# Nanobody design against a helical face of a GH84 domain-containing protein

This site mixes acidic and basic side chains with aromatic rings on a mostly helical surface. A binder has to cover the rings while leaving the neighbouring polar groups with partners or access to water.

The target is a GH84 domain-containing protein, possibly a single domain of it, from candidate division WOR-3 bacterium 4484_100: MKSKLFGVVEGFYGKPYTFSERYDLITFLKQIGGNTYIYGPKSDPYHRRRWTIPYPKNILEKLSRLNEYAQTSGIKFIYALSPIKSANLVRVIKKIESIIEIGIKLVLILTE

The starting nanobody, numbered sequentially rather than by an antibody scheme: EVQLVESGGGLVQAGGSLRLSCVASGITISNRGLAWYRQPPGNERDWVATINRFGLLYADSVKGRFTVSRDNAKNTLYLQMNSLEPEDTATYYCWDPDNAIWGQGTLVTVSS

The predicted pose of the binder on its target:
Amino acid sequence: MKSKLFGVVEGFYGKPYTFSERYDLITFLKQIGGNTYIYGPKSDPYHRRRWTIPYPKNILEKLSRLNEYAQTSGIKFIYALSPIKSANLVRVIKKIESIIEIGIKLVLILTE
Amino acid sequence: EVQLVESGGGLVQAGGSLRLSCVASGITISNRGLAWYRQPPGNERDWVATINRFGLLYADSVKGRFTVSRDNAKNTLYLQMNSLEPEDTATYYCWDPDNAIWGQGTLVTVSS
Repeated sequence: MKSKLFGVVEGFYGKPYTFSERYDLITFLKQIGGNTYIYGPKSDPYHRRRWTIPYPKNILEKLSRLNEYAQTSGIKFIYALSPIKSANLVRVIKKIESIIEIGIKLVLILTE
Repeated sequence: EVQLVESGGGLVQAGGSLRLSCVASGITISNRGLAWYRQPPGNERDWVATINRFGLLYADSVKGRFTVSRDNAKNTLYLQMNSLEPEDTATYYCWDPDNAIWGQGTLVTVSS
């Protein structure tokens, strides 16, 4: 299925998965032949409500390791950025750069 | 409060075997995903293996030679390493994705 996207978007409200559960999900996707995981839980403030505030270092490391696990499992890791309002281009680029720096290759920008 | 302590590293000849242990405290490992990583001298930390509720996943470079298991009564994760090669020389770490915690590492040196 090289040209099809088959996977999961973690984009719901409420209690997000823990990072251990995200490893579970990547393992499951691998087993069923999935190829895509999109990270965008609504309760992550750095993805949406407070998107201009940098992630704490420990969360960046969690994201970095999860991304590496996905990639080595053949799963595309897509980080969703969901600014509450139309964002200044300079700030958006800065946020994307911080995500790319930890090795994430695909960023999805969502508007409300 | 959460600690991971690796042990069992040492010097071994190519073709040999070692079993590494990762003793956890402050968390219960029986219902969580955990992972092994390794850092070769002068290189970045690389994913080795994951154990979680959906099964076991191994890096291609170690498949068929390494096995992860756990002993819930001892709250301990194991990495059985067989048919060791000089390229397996590294400091081995266990990783808790939920808390962003590494152990101190245990050095494995494989001589030719």

All structures and shifts in binding described here are computed, not measured. Each round alters the baseline, the best nanobody so far.

## Round 1: R32S, L57I, P97F, D98Y

In the binder, Arg32 grazes target Ser20, Leu57 rests on Lys30 and Tyr69, and Pro97 covers Phe19, Ser20 and Tyr23. Binder Asp98 hydrogen-bonds to Thr18, Phe19, Ser20 and Lys62.

Computed binding goes down, and no reliable pose emerges. Two new rings may crowd CDR3 and disrupt its hydrogen bonds, though no change is tested alone.

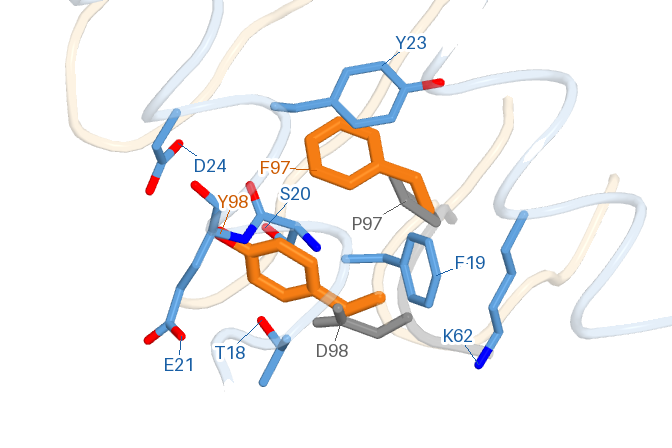
D98Y and P97F overlaid on the baseline pose near target Phe19, Ser20 and Tyr23, with old side chains gray, new ones orange and target residues blue. These views use one predicted model apiece and draw its polar contacts as dashes; some don't hold up in repeat predictions, and the text doesn't count them.

## Round 2: F54V

Phe54 in CDR2 lies against target Asp24, Thr27 and Phe28, with a backbone hydrogen bond to Gln31.

The change is predicted to be advantageous and enters the baseline. Valine keeps all these contacts, while binder Leu57 gains Thr27 and Arg53 stops packing on Asp24. The smaller side chain probably lets the loop settle more comfortably.

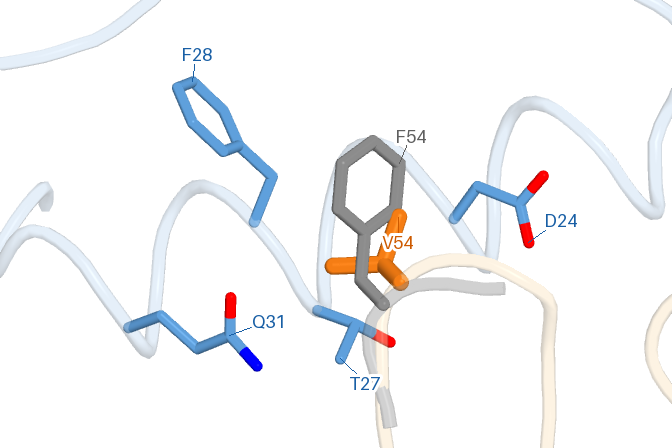
F54V beside target Asp24, Thr27, Phe28 and Gln31.

## Round 3: V54I, G55S, L57F, D98L

Binder Val54 holds the contacts just described, Gly55 skims target Thr27 and Gln31, and Leu57 spans Thr27, Lys30 and Tyr69. Asp98 supplies CDR3's cluster of hydrogen bonds.

The set is predicted to be very damaging, leaving no dependable pose. Extra bulk in CDR2 and loss of the aspartate's carboxylate are both plausible causes.

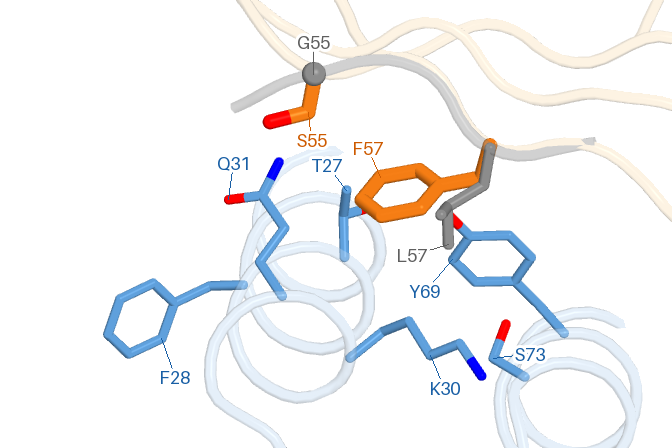
L57F and G55S overlaid on the baseline pose near target Thr27, Lys30, Gln31 and Tyr69.

## Round 4: T50P, R53M, L57V, N99L

Binder Thr50 touches target Tyr69, Arg53 forms salt bridges with Glu21 and Asp24, Leu57 spans its three partners, and Asn99 brushes Lys62.

Together these are predicted to be harmful. Pro50 adds target Tyr23, and Met53 packs on Asp24 and bonds to it through the backbone. However, the salt bridges disappear and Val57 reaches only Thr27, losses that probably outweigh the gains.

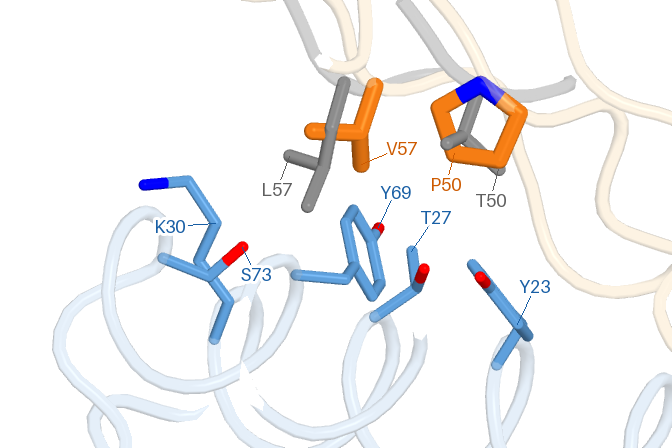
L57V and T50P beside target Tyr23, Thr27, Lys30 and Tyr69.

## Round 5: A100N

Ala100 in CDR3 sits against target Lys62.

Computed binding falls sharply, and the complex cannot be placed with confidence. The larger, polar amide may fit poorly in this baseline, but no contacts are available to explain the result.

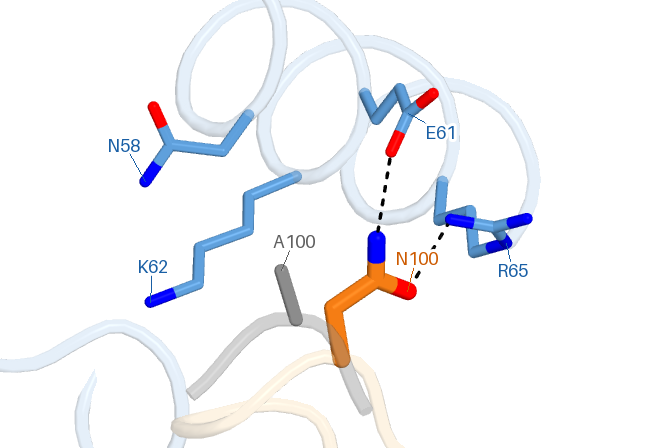
A100N beside target Asn58, Glu61 and Lys62.

## Round 6: R53Y

Binder Arg53 pairs its positive charge with target Glu21 and Asp24.

This change is predicted to be damaging. Tyrosine only grazes Asp24, which suggests that a neutral ring is a poor substitute for arginine at this acidic patch.

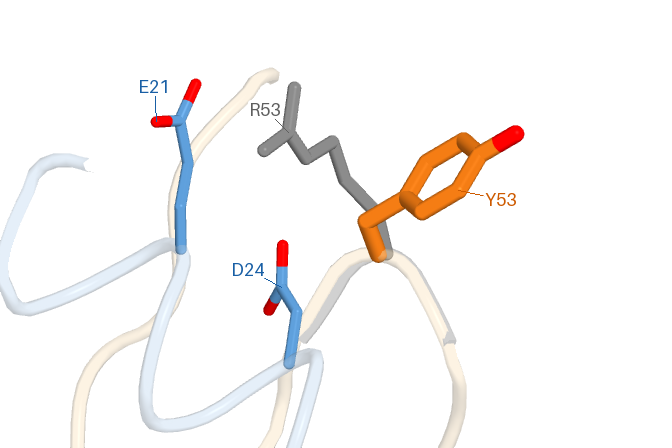
R53Y beside target Glu21 and Asp24.

## Round 7: L57F

Binder Leu57 nestles among target Thr27, Lys30 and Tyr69.

Computed binding goes down steeply. Phenylalanine keeps Lys30 and Tyr69 and trades Thr27 for Ser73, while binder Val54 loses its backbone bond to Gln31. The rigid ring may push CDR2 out of position.

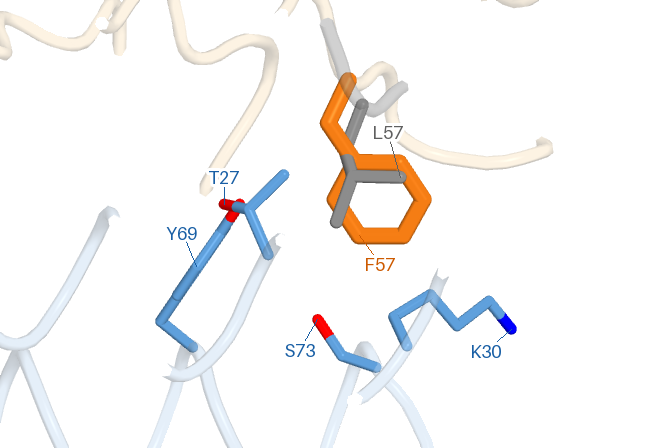
L57F among target Thr27, Lys30, Tyr69 and Ser73.

## Round 8: R53H, V54G, N99F, A100G

Binder Arg53 bridges the target's acidic pair, and Val54 covers Asp24, Thr27 and Phe28. Asn99 brushes Lys62, and Ala100 leans on it.

The combination is predicted to be severely harmful. All four new residues make only glancing contact, and binder Arg45 and Trp47 lose backbone bonds to target Arg65 and Glu68. Removing charge pairing and packing together probably loosens the interface.

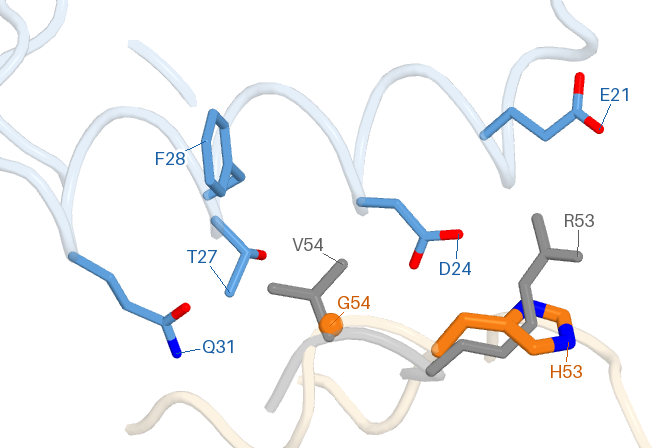
V54G and R53H beside target Glu21, Asp24, Thr27 and Phe28.

## Round 9: R32S, R53K, G55R, L57V

Binder Arg32 and Gly55 lightly touch the target, at Ser20 and at Thr27 and Gln31 respectively. Arg53 makes its salt bridges, and Leu57 spans Thr27, Lys30 and Tyr69.

Computed binding declines. Arg55 takes over a salt bridge to target Asp24 and hydrogen-bonds to Gln31, but Ser32 and Lys53 have no steady partner, Val57 keeps only Thr27, and framework backbone bonds are lost. Positive charge at 53 does not seem to guarantee a salt bridge.

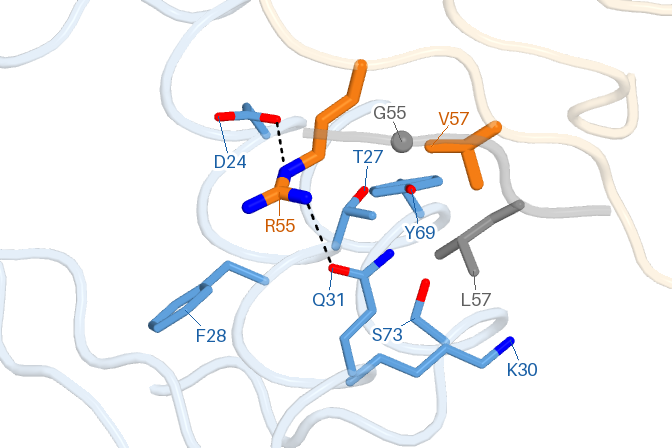
L57V and G55R beside target Asp24, Thr27, Lys30, Gln31 and Tyr69.

## Round 10: N52T

Asn52 in CDR2 hydrogen-bonds to target Asp24 and Thr27.

The change is predicted to be tolerated, with no clear gain, so the baseline stays. Threonine gives up both bonds but packs on Tyr23 and Asp24. Binder Arg53 gains a backbone bond to Asp24, while Tyr37 loses its bond to Tyr23. The exchanges appear to balance.

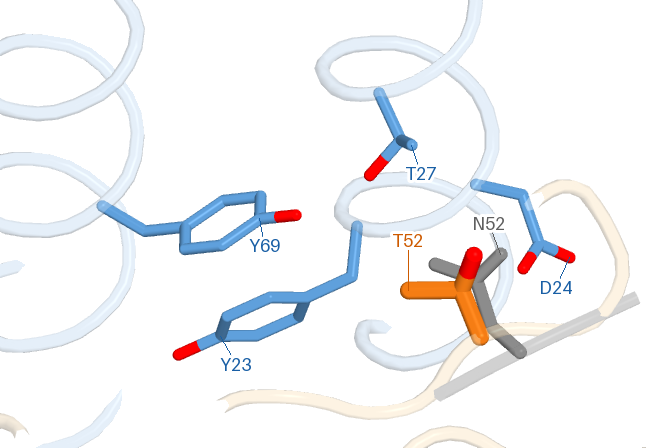
N52T beside target Tyr23, Asp24 and Thr27.

## Round 11: R32Y, L57G, D98S, A100R

Binder Arg32 grazes target Ser20, Leu57 packs on its three partners, Asp98 bonds around Thr18 to Ser20, and Ala100 meets Lys62.

Computed binding drops heavily, with no trustworthy pose. Glycine removes packing, serine lacks the carboxylate, and arginine puts positive charge near target Lys62. Any of these could contribute.

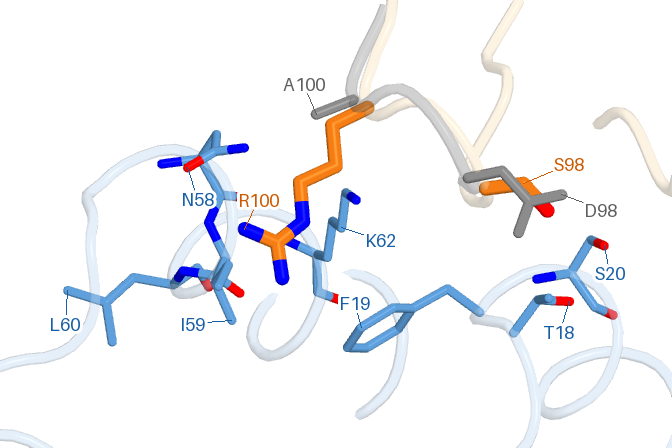
D98S and A100R overlaid on the baseline pose near target Thr18, Phe19, Ser20 and Lys62.

## Round 12: R32L, G33A, N52T, A100N

Binder Arg32 and Gly33 barely reach target Ser20. Asn52 bonds to Asp24 and Thr27, and Ala100 rests on Lys62.

Computed binding goes up, and all four changes join the baseline. Ala33 packs on target Ser20 and Tyr23, with a backbone bond to Ser20, while Leu32 stays peripheral. Thr52 packs as in round 10, and Asn100 hydrogen-bonds to Asn58 and Glu61.

A snugger fit around Tyr23 may help, but no single change can take the credit. Given round 5, the effect of A100N appears to depend on the surrounding sequence.

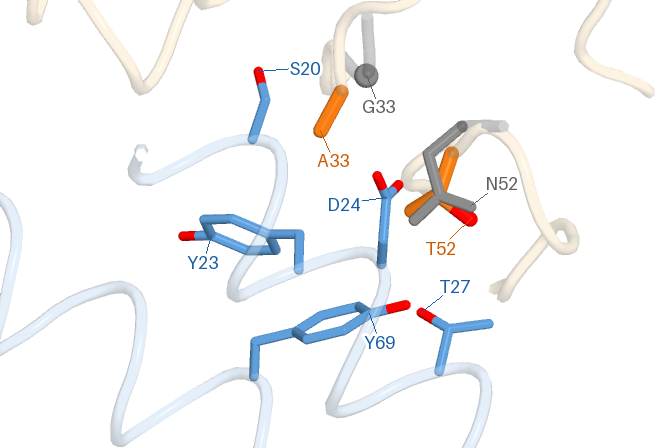
N52T and G33A beside target Ser20, Tyr23 and Asp24.

## Round 13: A33H

Ala33 in CDR1 tucks against target Ser20 and Tyr23.

Histidine is predicted to be highly damaging and yields no credible pose. Its ring is probably too large for the space that a methyl group fills.

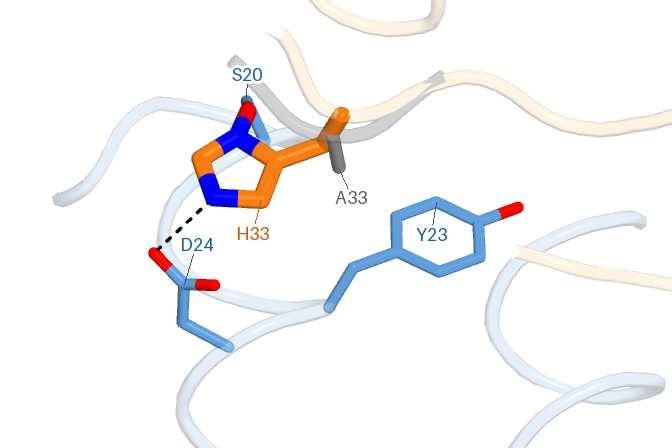
A33H beside target Ser20, Tyr23 and Asp24.

## Round 14: G55R

Binder Gly55 passes lightly over target Thr27 and Gln31.

Computed binding falls a long way, and the pose becomes uncertain. Arginine found partners here in round 9, when Arg53 was also replaced. The two arginines may compete for Asp24, or this loop may favor glycine's flexibility.

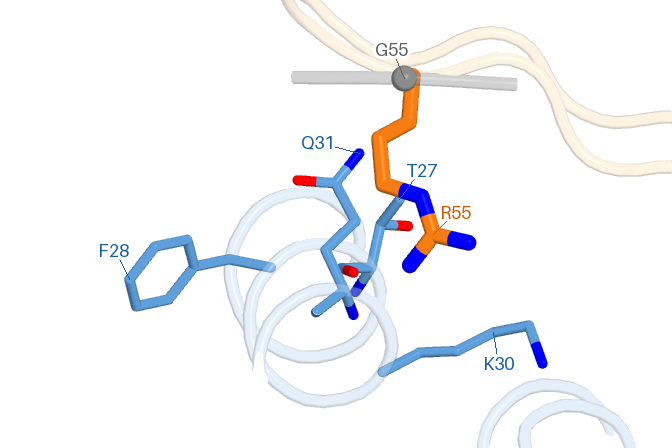
G55R overlaid on the baseline pose near target Thr27, Phe28, Lys30 and Gln31.

## Round 15: N100A

Binder Asn100 hydrogen-bonds to target Asn58 and Glu61 and packs on Lys62.

Returning to alanine is predicted to be harmless but no better, and the baseline keeps asparagine. Ala100 retains only Lys62, while binder Trp95 and Trp102 pick up Glu61 and Tyr37 bonds to Glu68. These contacts may compensate, and Asn100 seems unnecessary for the round 12 gain.

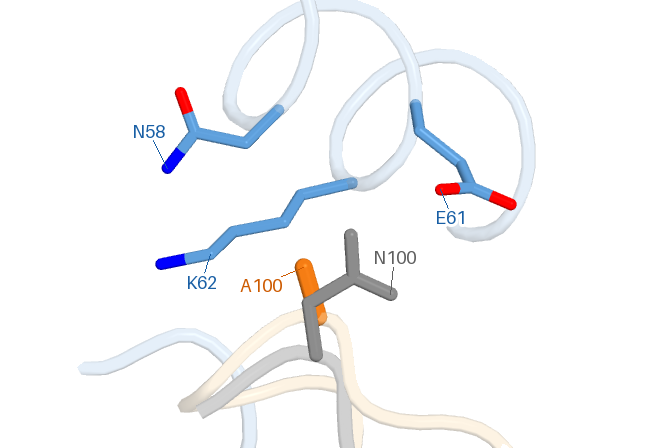
N100A beside target Asn58, Glu61 and Lys62.

## Round 16: A33S

Binder Ala33 contacts target Ser20 and Tyr23, bonding to Ser20 through its backbone.

Computed binding holds about level, so alanine stays. Serine preserves these contacts and adds hydrogen bonds to Asp24 and the Ser20 backbone. The new bonds may only repay the cost of taking its hydroxyl out of water.

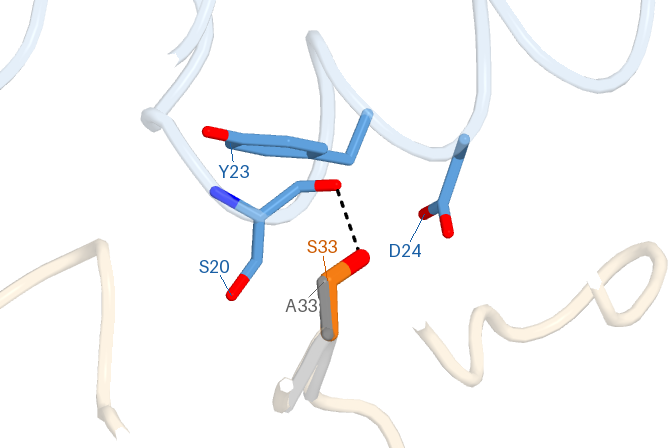
A33S beside target Ser20, Tyr23 and Asp24.

## The resulting design and what the target favors

The best design comes from round 12 and carries R32L, G33A, N52T, F54V and A100N. Its computed binding is far above that of the start, with moderate confidence in the modelled interface.

Final sequence: EVQLVESGGGLVQAGGSLRLSCVASGITISNLALAWYRQPPGNERDWVATITRVGLLYADSVKGRFTVSRDNAKNTLYLQMNSLEPEDTATYYCWDPDNNIWGQGTLVTVSS

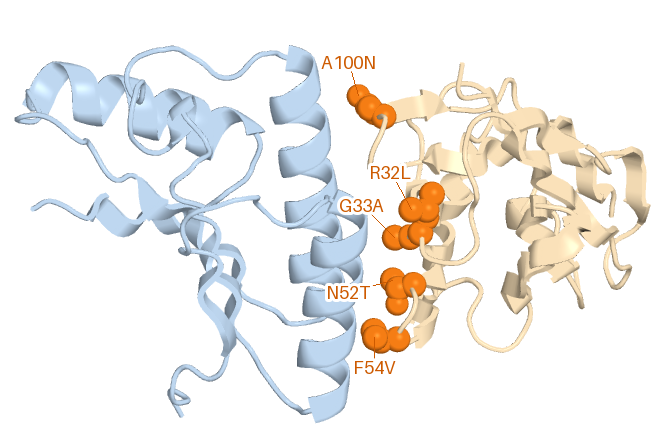
The final complex, with the target pale blue, the binder pale orange and side chains that differ from the start as orange spheres.

The predictions favor compact side chains along the target helix from Ser20 to Gln31: alanine or serine at binder position 33, threonine or asparagine at 52, and valine at 54. They also favor binder Arg53 facing target Asp24, glycine at 55, and leucine at 57 reaching Lys30 and Tyr69.

In CDR3, the models support keeping Pro97 on target Tyr23 and Asp98 bonded to Phe19 and Ser20, although neither was changed alone. Position 100 accepts alanine or asparagine in the final sequence. Binder Tyr37, Trp95 and Trp102 cover target Arg65, and Trp47 covers Tyr69, but none of these was varied.

The changes to avoid, by prediction, are rings at 33, 53 or 57 and arginine at 55. Extra hydrogen bonds alone do not reliably raise computed binding here, and fitting the available space appears to matter more.